# Interface edits in a nanobody against a Bacteroidota lipoprotein

The nanobody covers a largely helical surface of its target, a lipoprotein from unclassified Bacteroidota, together with neighbouring loops and parts of several strands. Aromatic and aliphatic side chains share this surface with serines and acidic residues. All structures and binding effects described here are predicted by computation, and none is measured in a laboratory.

Target sequence: MRKINLLILLLTLFFTSCTITQEFHFKKNFSGSAKITIDMGTFIDMMAGMDSTGTQSAGLKDSLDFAFEESAEKLEEVGVTNIEYGWQNNDKIMFLSYDFADVEVLNKAMNASDDGNSSFIKNEDNDDHVYFVRNGKTLIYEGVKSQNDSLSSNEMASMKDYYKYKLIFTFDRKVKSLDNPNISLSEDKKKATLSASLFDVIRPEYNSTIKFKLK

Starting nanobody: QVQLQESGGGLVQAGGSLRLSCAASGRGVSILMMGWFRQAPGKEREFVAAVTLPRGNTYNADSVKGRFTISRDNAKNTVSLQMNSLKPEDTAVYYCAAFGKIRNTLFFFPYWGQGTQVTVSS

Modelled complex:
Amino acid sequence: MRKINLLILLLTLFFTSCTITQEFHFKKNFSGSAKITIDMGTFIDMMAGMDSTGTQSAGLKDSLDFAFEESAEKLEEVGVTNIEYGWQNNDKIMFLSYDFADVEVLNKAMNASDDGNSSFIKNEDNDDHVYFVRNGKTLIYEGVKSQNDSLSSNEMASMKDYYKYKLIFTFDRKVKSLDNPNISLSEDKKKATLSASLFDVIRPEYNSTIKFKLK
Amino acid sequence: QVQLQESGGGLVQAGGSLRLSCAASGRGVSILMMGWFRQAPGKEREFVAAVTLPRGNTYNADSVKGRFTISRDNAKNTVSLQMNSLKPEDTAVYYCAAFGKIRNTLFFFPYWGQGTQVTVSS
Repeated sequence: MRKINLLILLLTLFFTSCTITQEFHFKKNFSGSAKITIDMGTFIDMMAGMDSTGTQSAGLKDSLDFAFEESAEKLEEVGVTNIEYGWQNNDKIMFLSYDFADVEVLNKAMNASDDGNSSFIKNEDNDDHVYFVRNGKTLIYEGVKSQNDSLSSNEMASMKDYYKYKLIFTFDRKVKSLDNPNISLSEDKKKATLSASLFDVIRPEYNSTIKFKLK
Repeated sequence: QVQLQESGGGLVQAGGSLRLSCAASGRGVSILMMGWFRQAPGKEREFVAAVTLPRGNTYNADSVKGRFTISRDNAKNTVSLQMNSLKPEDTAVYYCAAFGKIRNTLFFFPYWGQGTQVTVSS
């Protein structure tokens, strides 16, 4: 490989990533919809370089399809509606979406989509996380944090280098104020966005708590 | 966290057999798929075989089909690679790999073992 081609390849590796996007829409009565999108394209392309036959990519897709099927089954149990999941963009983007009637159901749904039934190693030590708390027109979001012994140094480095995270809130009400400097608010005050590496968002010292005061 | 420990490598004559094993331990992760990759000196790491853990579906690279068989033992938290009809071209470091979902997230992460040497003499 020529030196110039190797340098270009190395530079592209620095700027390629897997992007996870979480979207929440809240209507005036705090019902709404949630969607998670996982852009696996960069990861799939990397793995295709290791397997020219495409066999590994097929196994990966089958495993992810199974994980989303299990998540959808659990979501039906907690009272969300309009559950949709699948693949987009030539099987490079996965999504899962649903509607919720209130914040309590949304919290149940977000916990239910975390499933450990498909592994040698079950995750049985964690209590459910409270992602949202509503008090009138105040909505508080609490992001998930890593604990000291839950992630290795290699996992954290990978999250820093290869995983991007985007969190999007849209509201039918205007945002009167919010208390997190990491969040950008749109000009019409109806959309709040956080973009960061996954490493940043899960660290205990990263401020991922957002208090929205809505009109 | 997930740790992967390989065993069963070694020196074998062409035409012989070896069985590799990989034990998974740790917590906080749902493992969806386990498998094997290999890397010969001066070459890129390449896929060998994988098994999905919930359904047990197996996948093999064309270069090893008919010769290598991957299997799982959920009770022992292990996957194994039975390697028959070994050729000198199979000489490599073999890495156990796992693909998992971190609990309470939709974050998927590959995990790698330290590798075990397989040497096939002619």

Residues are numbered sequentially along each chain, without an antibody numbering scheme. Every edit is in the binder, whose binding loops are CDR1, CDR2 and CDR3. Each mutant is compared with the parent sequence, the best design up to that point.

## 1. Positions 28, 55, 107 and 109

Changing glycine 28 to tyrosine, arginine 55 to isoleucine, phenylalanine 107 to valine and phenylalanine 109 to histidine is expected to hurt. In the parent sequence, Gly28 in CDR1 grazes target Asn123, while Arg55 in CDR2 forms salt bridges with target Asp62 and Glu69 and rests on Phe66. In CDR3, Phe107 meets target Ile20, Tyr165 and Leu198, and Phe109 meets Glu155 and Ser158. The mutant cannot be placed reliably. Lost charge pairing and nonpolar bulk are plausible causes, but no edit is isolated.

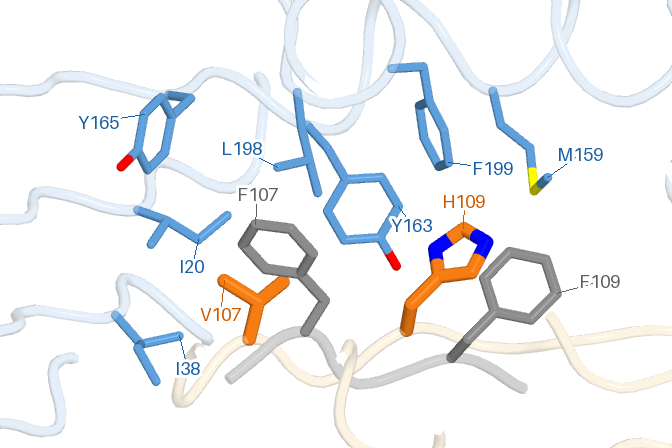
Phenylalanine 107 to valine and phenylalanine 109 to histidine near target Ile20, Tyr165 and Leu198, with old side chains gray, new ones orange and target residues blue. Here and below, any dashes link polar atoms that lie close in one sampled model; the discussion ignores those that don't recur across predictions.

## 2. Position 106

Leucine 106 to phenylalanine is predicted to stabilize the complex, and this mutant becomes the parent sequence. The CDR3 leucine touches target Ile36, whereas the ring also reaches Ile38, Phe68 and Ser113. The larger side chain probably fills this mostly hydrophobic site more completely.

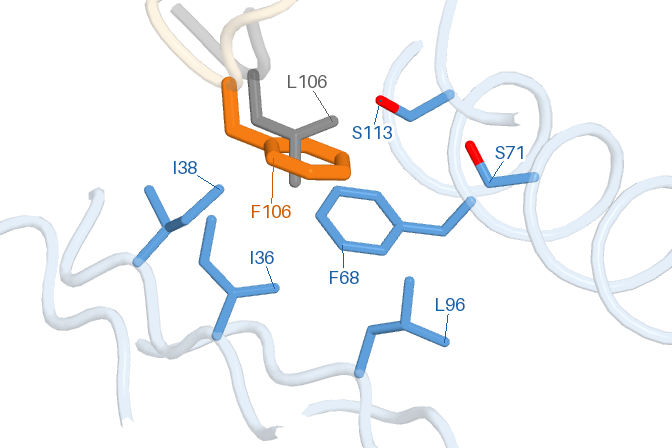
Leucine 106 to phenylalanine among target Ile36, Ile38, Phe68 and Ser113.

## 3. Position 34

Methionine 34 to phenylalanine scores below the parent sequence and is dropped. Both CDR1 side chains lie against target Phe120. Elsewhere, binder Phe99 loses target Leu64, while binder Leu32 gains a backbone hydrogen bond to Ser63. These mixed changes offer no clear explanation.

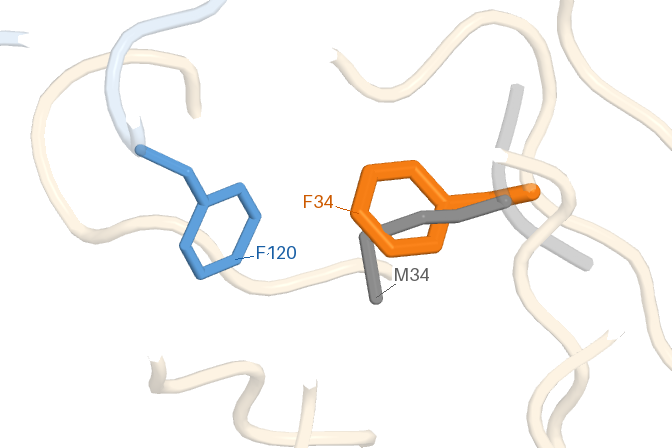
Methionine 34 to phenylalanine beside target Phe120.

## 4. Position 111

Tyrosine 111 to lysine scores about level with the parent sequence, which is retained. The CDR3 tyrosine only brushes target Ser150 and Leu151, while lysine forms a salt bridge with Glu155. The cost of desolvating the charges, or contacts lost elsewhere, may cancel that gain.

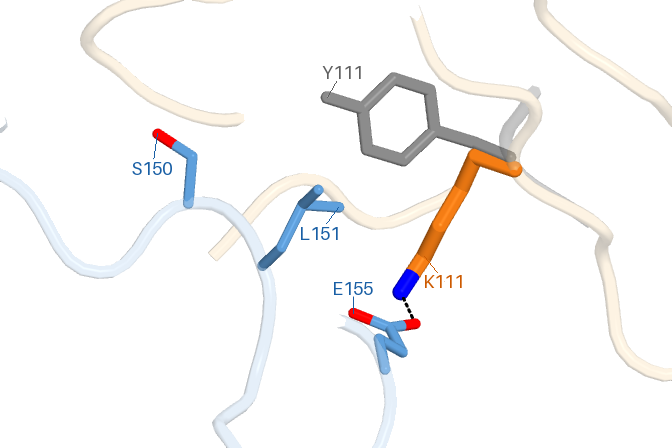
Tyrosine 111 to lysine near target Ser150, Leu151 and Glu155.

## 5. Position 32

Leucine 32 to proline is inferior by the score. Leu32 in CDR1 contacts target Ser63, and the mutant has no dependable binding geometry. Proline restricts the backbone and removes its amide hydrogen, so it may distort the loop.

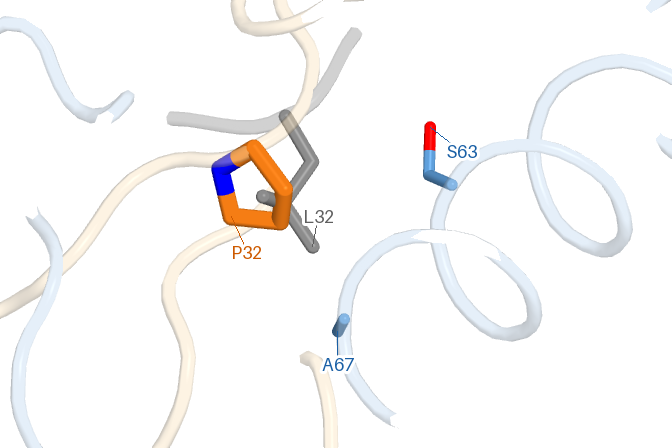
Leucine 32 to proline beside target Ser63 and Ala67.

## 6. Position 108

Phenylalanine 108 to tryptophan is predicted to destabilize the complex. Phe108 in CDR3 sits against target Leu64, and its backbone hydrogen-bonds to Tyr163. The mutant's placement is uncertain, but the larger indole may not fit the available space.

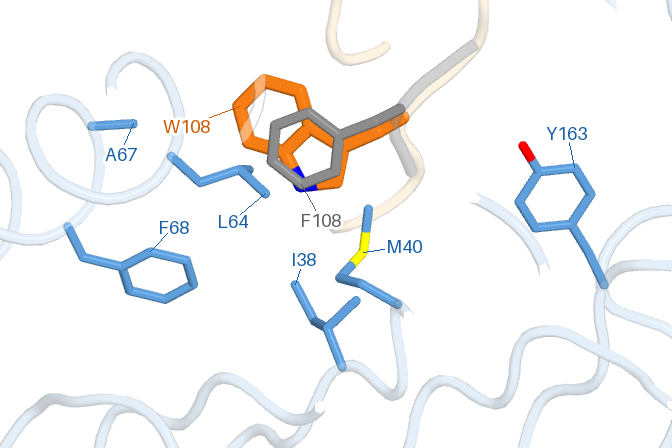
Phenylalanine 108 to tryptophan among target Ile38, Leu64, Phe68 and Tyr163.

## 7. Positions 29, 30, 99 and 107

A mutant combining valine 29 to arginine, serine 30 to isoleucine, phenylalanine 99 to methionine and phenylalanine 107 to methionine scores below the parent sequence. In CDR1, residue 29 stays peripheral, and Ile30 touches target Asp115 without serine's hydrogen bond to that backbone. In CDR3, Met99 keeps target Phe43 and Leu60 but loses Leu64. Met107 keeps target Leu198 and trades Tyr163 and Phe199 for Ile202. Flexible methionines may fill these sites less well than rings, although the edits cannot be separated.

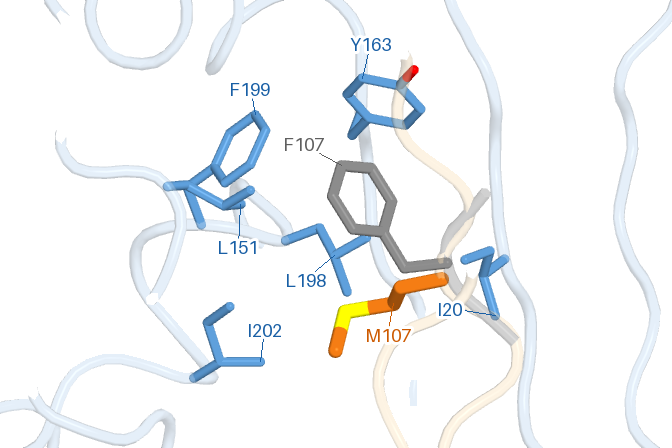
Phenylalanine 107 to methionine near target Tyr163, Leu198, Phe199 and Ile202.

## 8. Position 110

Proline 110 to aspartate is expected to hurt. This CDR3 proline lies against target Phe43 and Met159, and the mutant yields no trustworthy model of the complex. A carboxylate probably suits these nonpolar neighbours poorly.

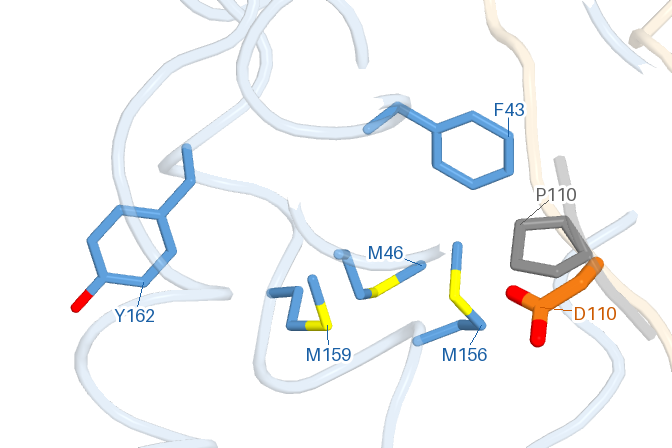
Proline 110 to aspartate near target Phe43, Met156 and Met159.

## 9. Position 59

Tyrosine 59 to lysine scores far below the parent sequence. Tyr59 in CDR2 covers target Thr55, Ala58 and Gly59 along a helix and hydrogen-bonds to Asp62. Lysine could in principle pair with that aspartate, yet no reliable pose emerges. The flat ring and its hydroxyl may be what this patch requires.

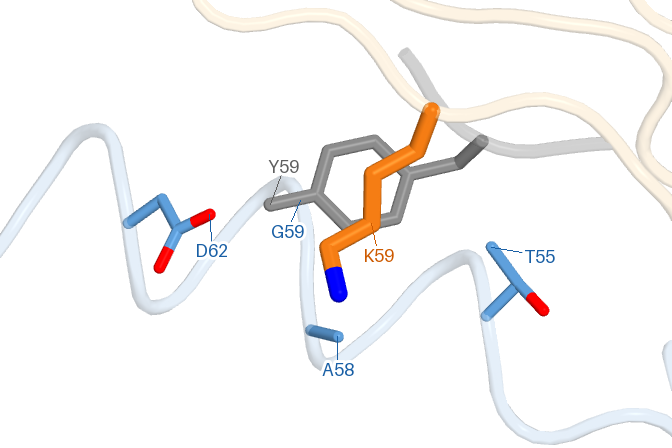
Tyrosine 59 to lysine beside target Thr55, Ala58, Gly59 and Asp62.

## 10. Position 59

Tyrosine 59 to arginine is far inferior by the score. Its contacts cannot be assigned with confidence. Even a planar, hydrogen-bonding cation apparently cannot reproduce tyrosine's fit against the target helix and Asp62.

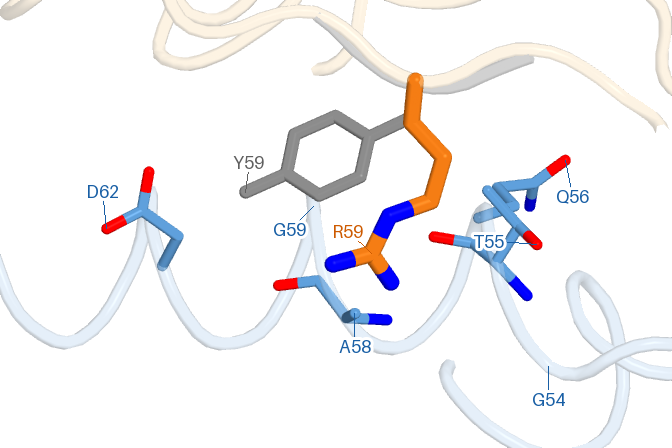
Tyrosine 59 to arginine, with the mutant overlaid on the earlier design's pose, near target Thr55, Gly59 and Asp62.

## 11. Position 30

Serine 30 to valine is expected to help and is carried forward. This CDR1 residue gives up its hydrogen bond to the backbone of target Asp115 but stays against Ser119. In CDR3, Ile102 gains target Ser146 and Ile202, and Asn104 gains Asn111, while Pro110 leaves target Phe43. The benefit may be indirect, since the local contacts do not explain it.

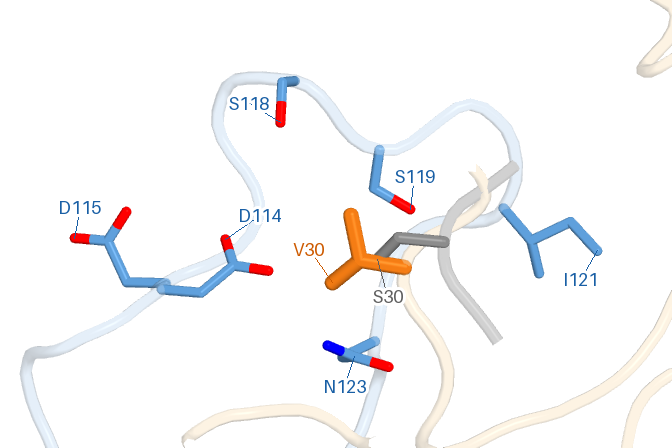
Serine 30 to valine near target Asp114, Asp115 and Ser119.

## 12. Position 26

Glycine 26 to isoleucine is predicted to destabilize the complex substantially. Isoleucine turns a marginal CDR1 contact with target Ile121 into a closer one. However, among other shifts, binder Val30 loses target Ser119, and binder Val2 loses its backbone hydrogen bond to Ser150. Glycine may permit a loop shape that a branched residue disfavors.

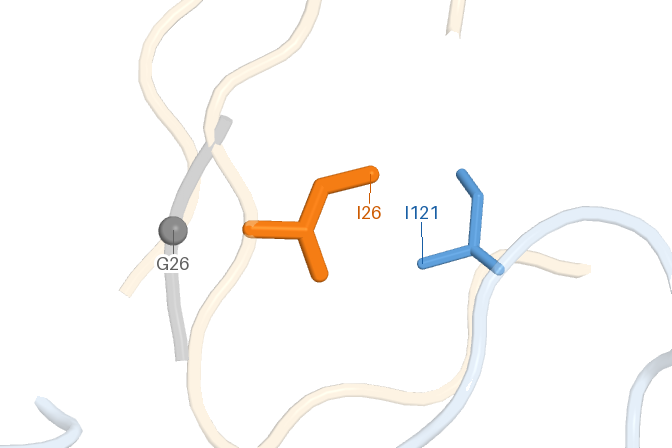
Glycine 26 to isoleucine beside target Ile121, with the old binder overlaid on the new pose.

## 13. Position 110

Proline 110 to glutamine scores far below the parent sequence. Proline here only skims target Leu151, whereas glutamine finds no lasting partner and the binder shifts on the target. Together with the aspartate result, this suggests that polar residues suit the position poorly.

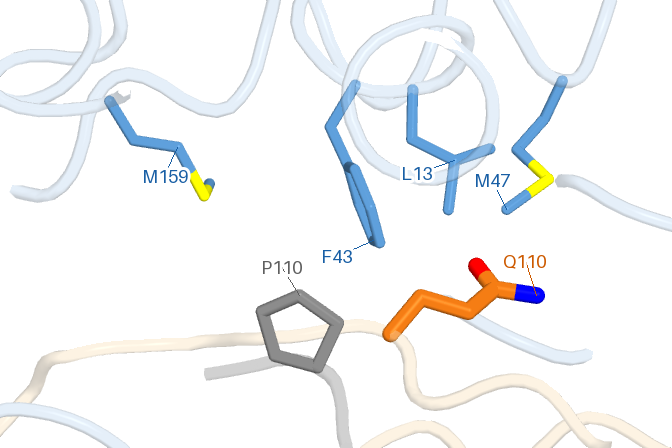
Proline 110 to glutamine with target Phe43, Met47 and Met159.

## 14. Positions 27, 33, 107 and 110

The combination of arginine 27 to threonine, methionine 33 to glutamate, phenylalanine 107 to tyrosine and proline 110 to isoleucine is superior by the score and becomes the parent sequence. In CDR1, residue 27 remains marginal, while Glu33 keeps target Gly59, loses Leu60 and hydrogen-bonds to Ser63. Tyr107 retains target Ile20, Tyr165, Leu198 and Ile202 and adds a hydrogen bond to Tyr165. Ile110 replaces proline's slight contact with packing against target Phe43 and Met47. Both the hydrogen bonds and the nonpolar contacts may contribute, but no single edit can be credited.

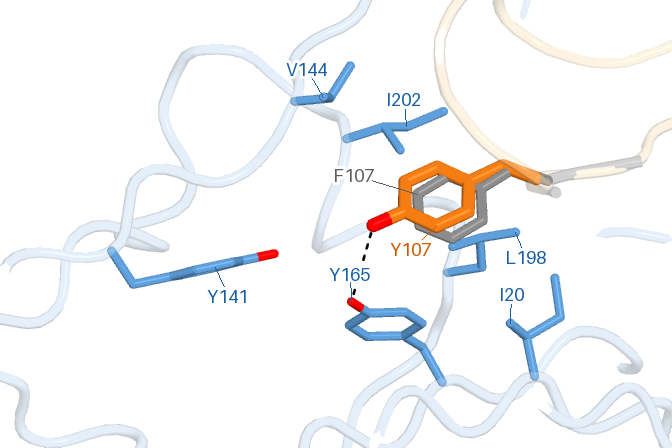
Phenylalanine 107 to tyrosine among target Ile20, Tyr165, Leu198 and Ile202.

## 15. Positions 33, 107, 109 and 110

Changing glutamate 33 to threonine, tyrosine 107 to phenylalanine, phenylalanine 109 to leucine and isoleucine 110 to phenylalanine is expected to hurt greatly. Thr33 still bonds to target Ser63 but leaves Gly59, and Phe107 lacks the hydrogen bond to Tyr165. Leu109 keeps target Tyr163 and Phe199 but loses Met156, Leu198 and Ile202. Phe110 stays on target Phe43 and exchanges Met47 for Leu60. A poorer CDR3 fit is plausible, though the individual effects are unresolved.

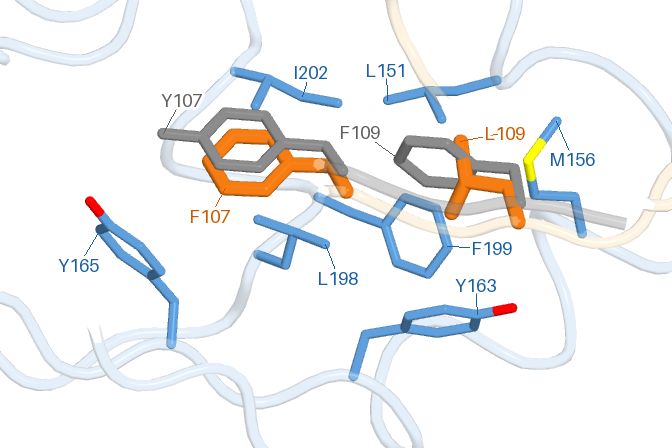
Tyrosine 107 to phenylalanine and phenylalanine 109 to leucine near target Met156, Tyr163, Tyr165 and Leu198.

## Final design and target preferences

Mutant 14 is the best design and scores far above the start. It carries Thr27, Val30, Glu33, Phe106, Tyr107 and Ile110, and its interface is predicted with confidence.

Final nanobody: QVQLQESGGGLVQAGGSLRLSCAASGTGVVILEMGWFRQAPGKEREFVAAVTLPRGNTYNADSVKGRFTISRDNAKNTVSLQMNSLKPEDTAVYYCAAFGKIRNTFYFFIYWGQGTQVTVSS

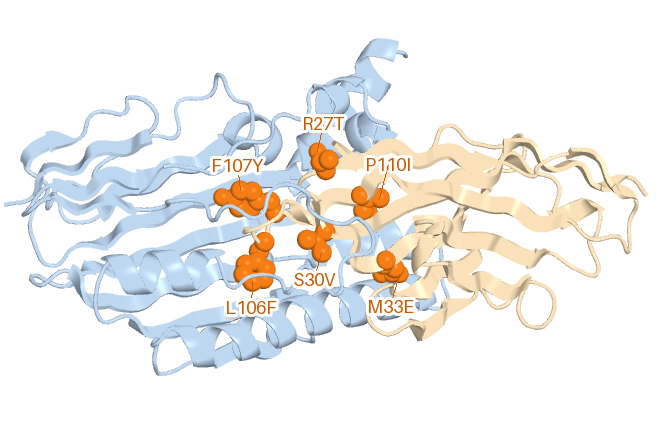
The final complex, with the target pale blue, the binder pale orange and side chains that differ from the start as orange spheres.

The predictions favor an aromatic CDR3, with Phe99, Phe106, Tyr107, Phe108 and Phe109 covering the target's hydrophobic helix and strand residues. In CDR2 they favor tyrosine at 59, while Arg55 pairs with target Asp62 and Glu69. Framework Phe37 and Phe47 add contacts around target Met50 and Gln56, and binder Ile31, Met34 and Leu53 surround target Phe120. Phe106 and Val30 are each expected to help alone, whereas Thr27, Glu33, Tyr107 and Ile110 are supported only as a group.

The predictions disfavor lysine or arginine at 59, aspartate or glutamine at 110, proline at 32 and isoleucine in place of Gly26. Added bulk appears useful only where there is room: phenylalanine is favored at 106, but phenylalanine at 34 and tryptophan at 108 are not.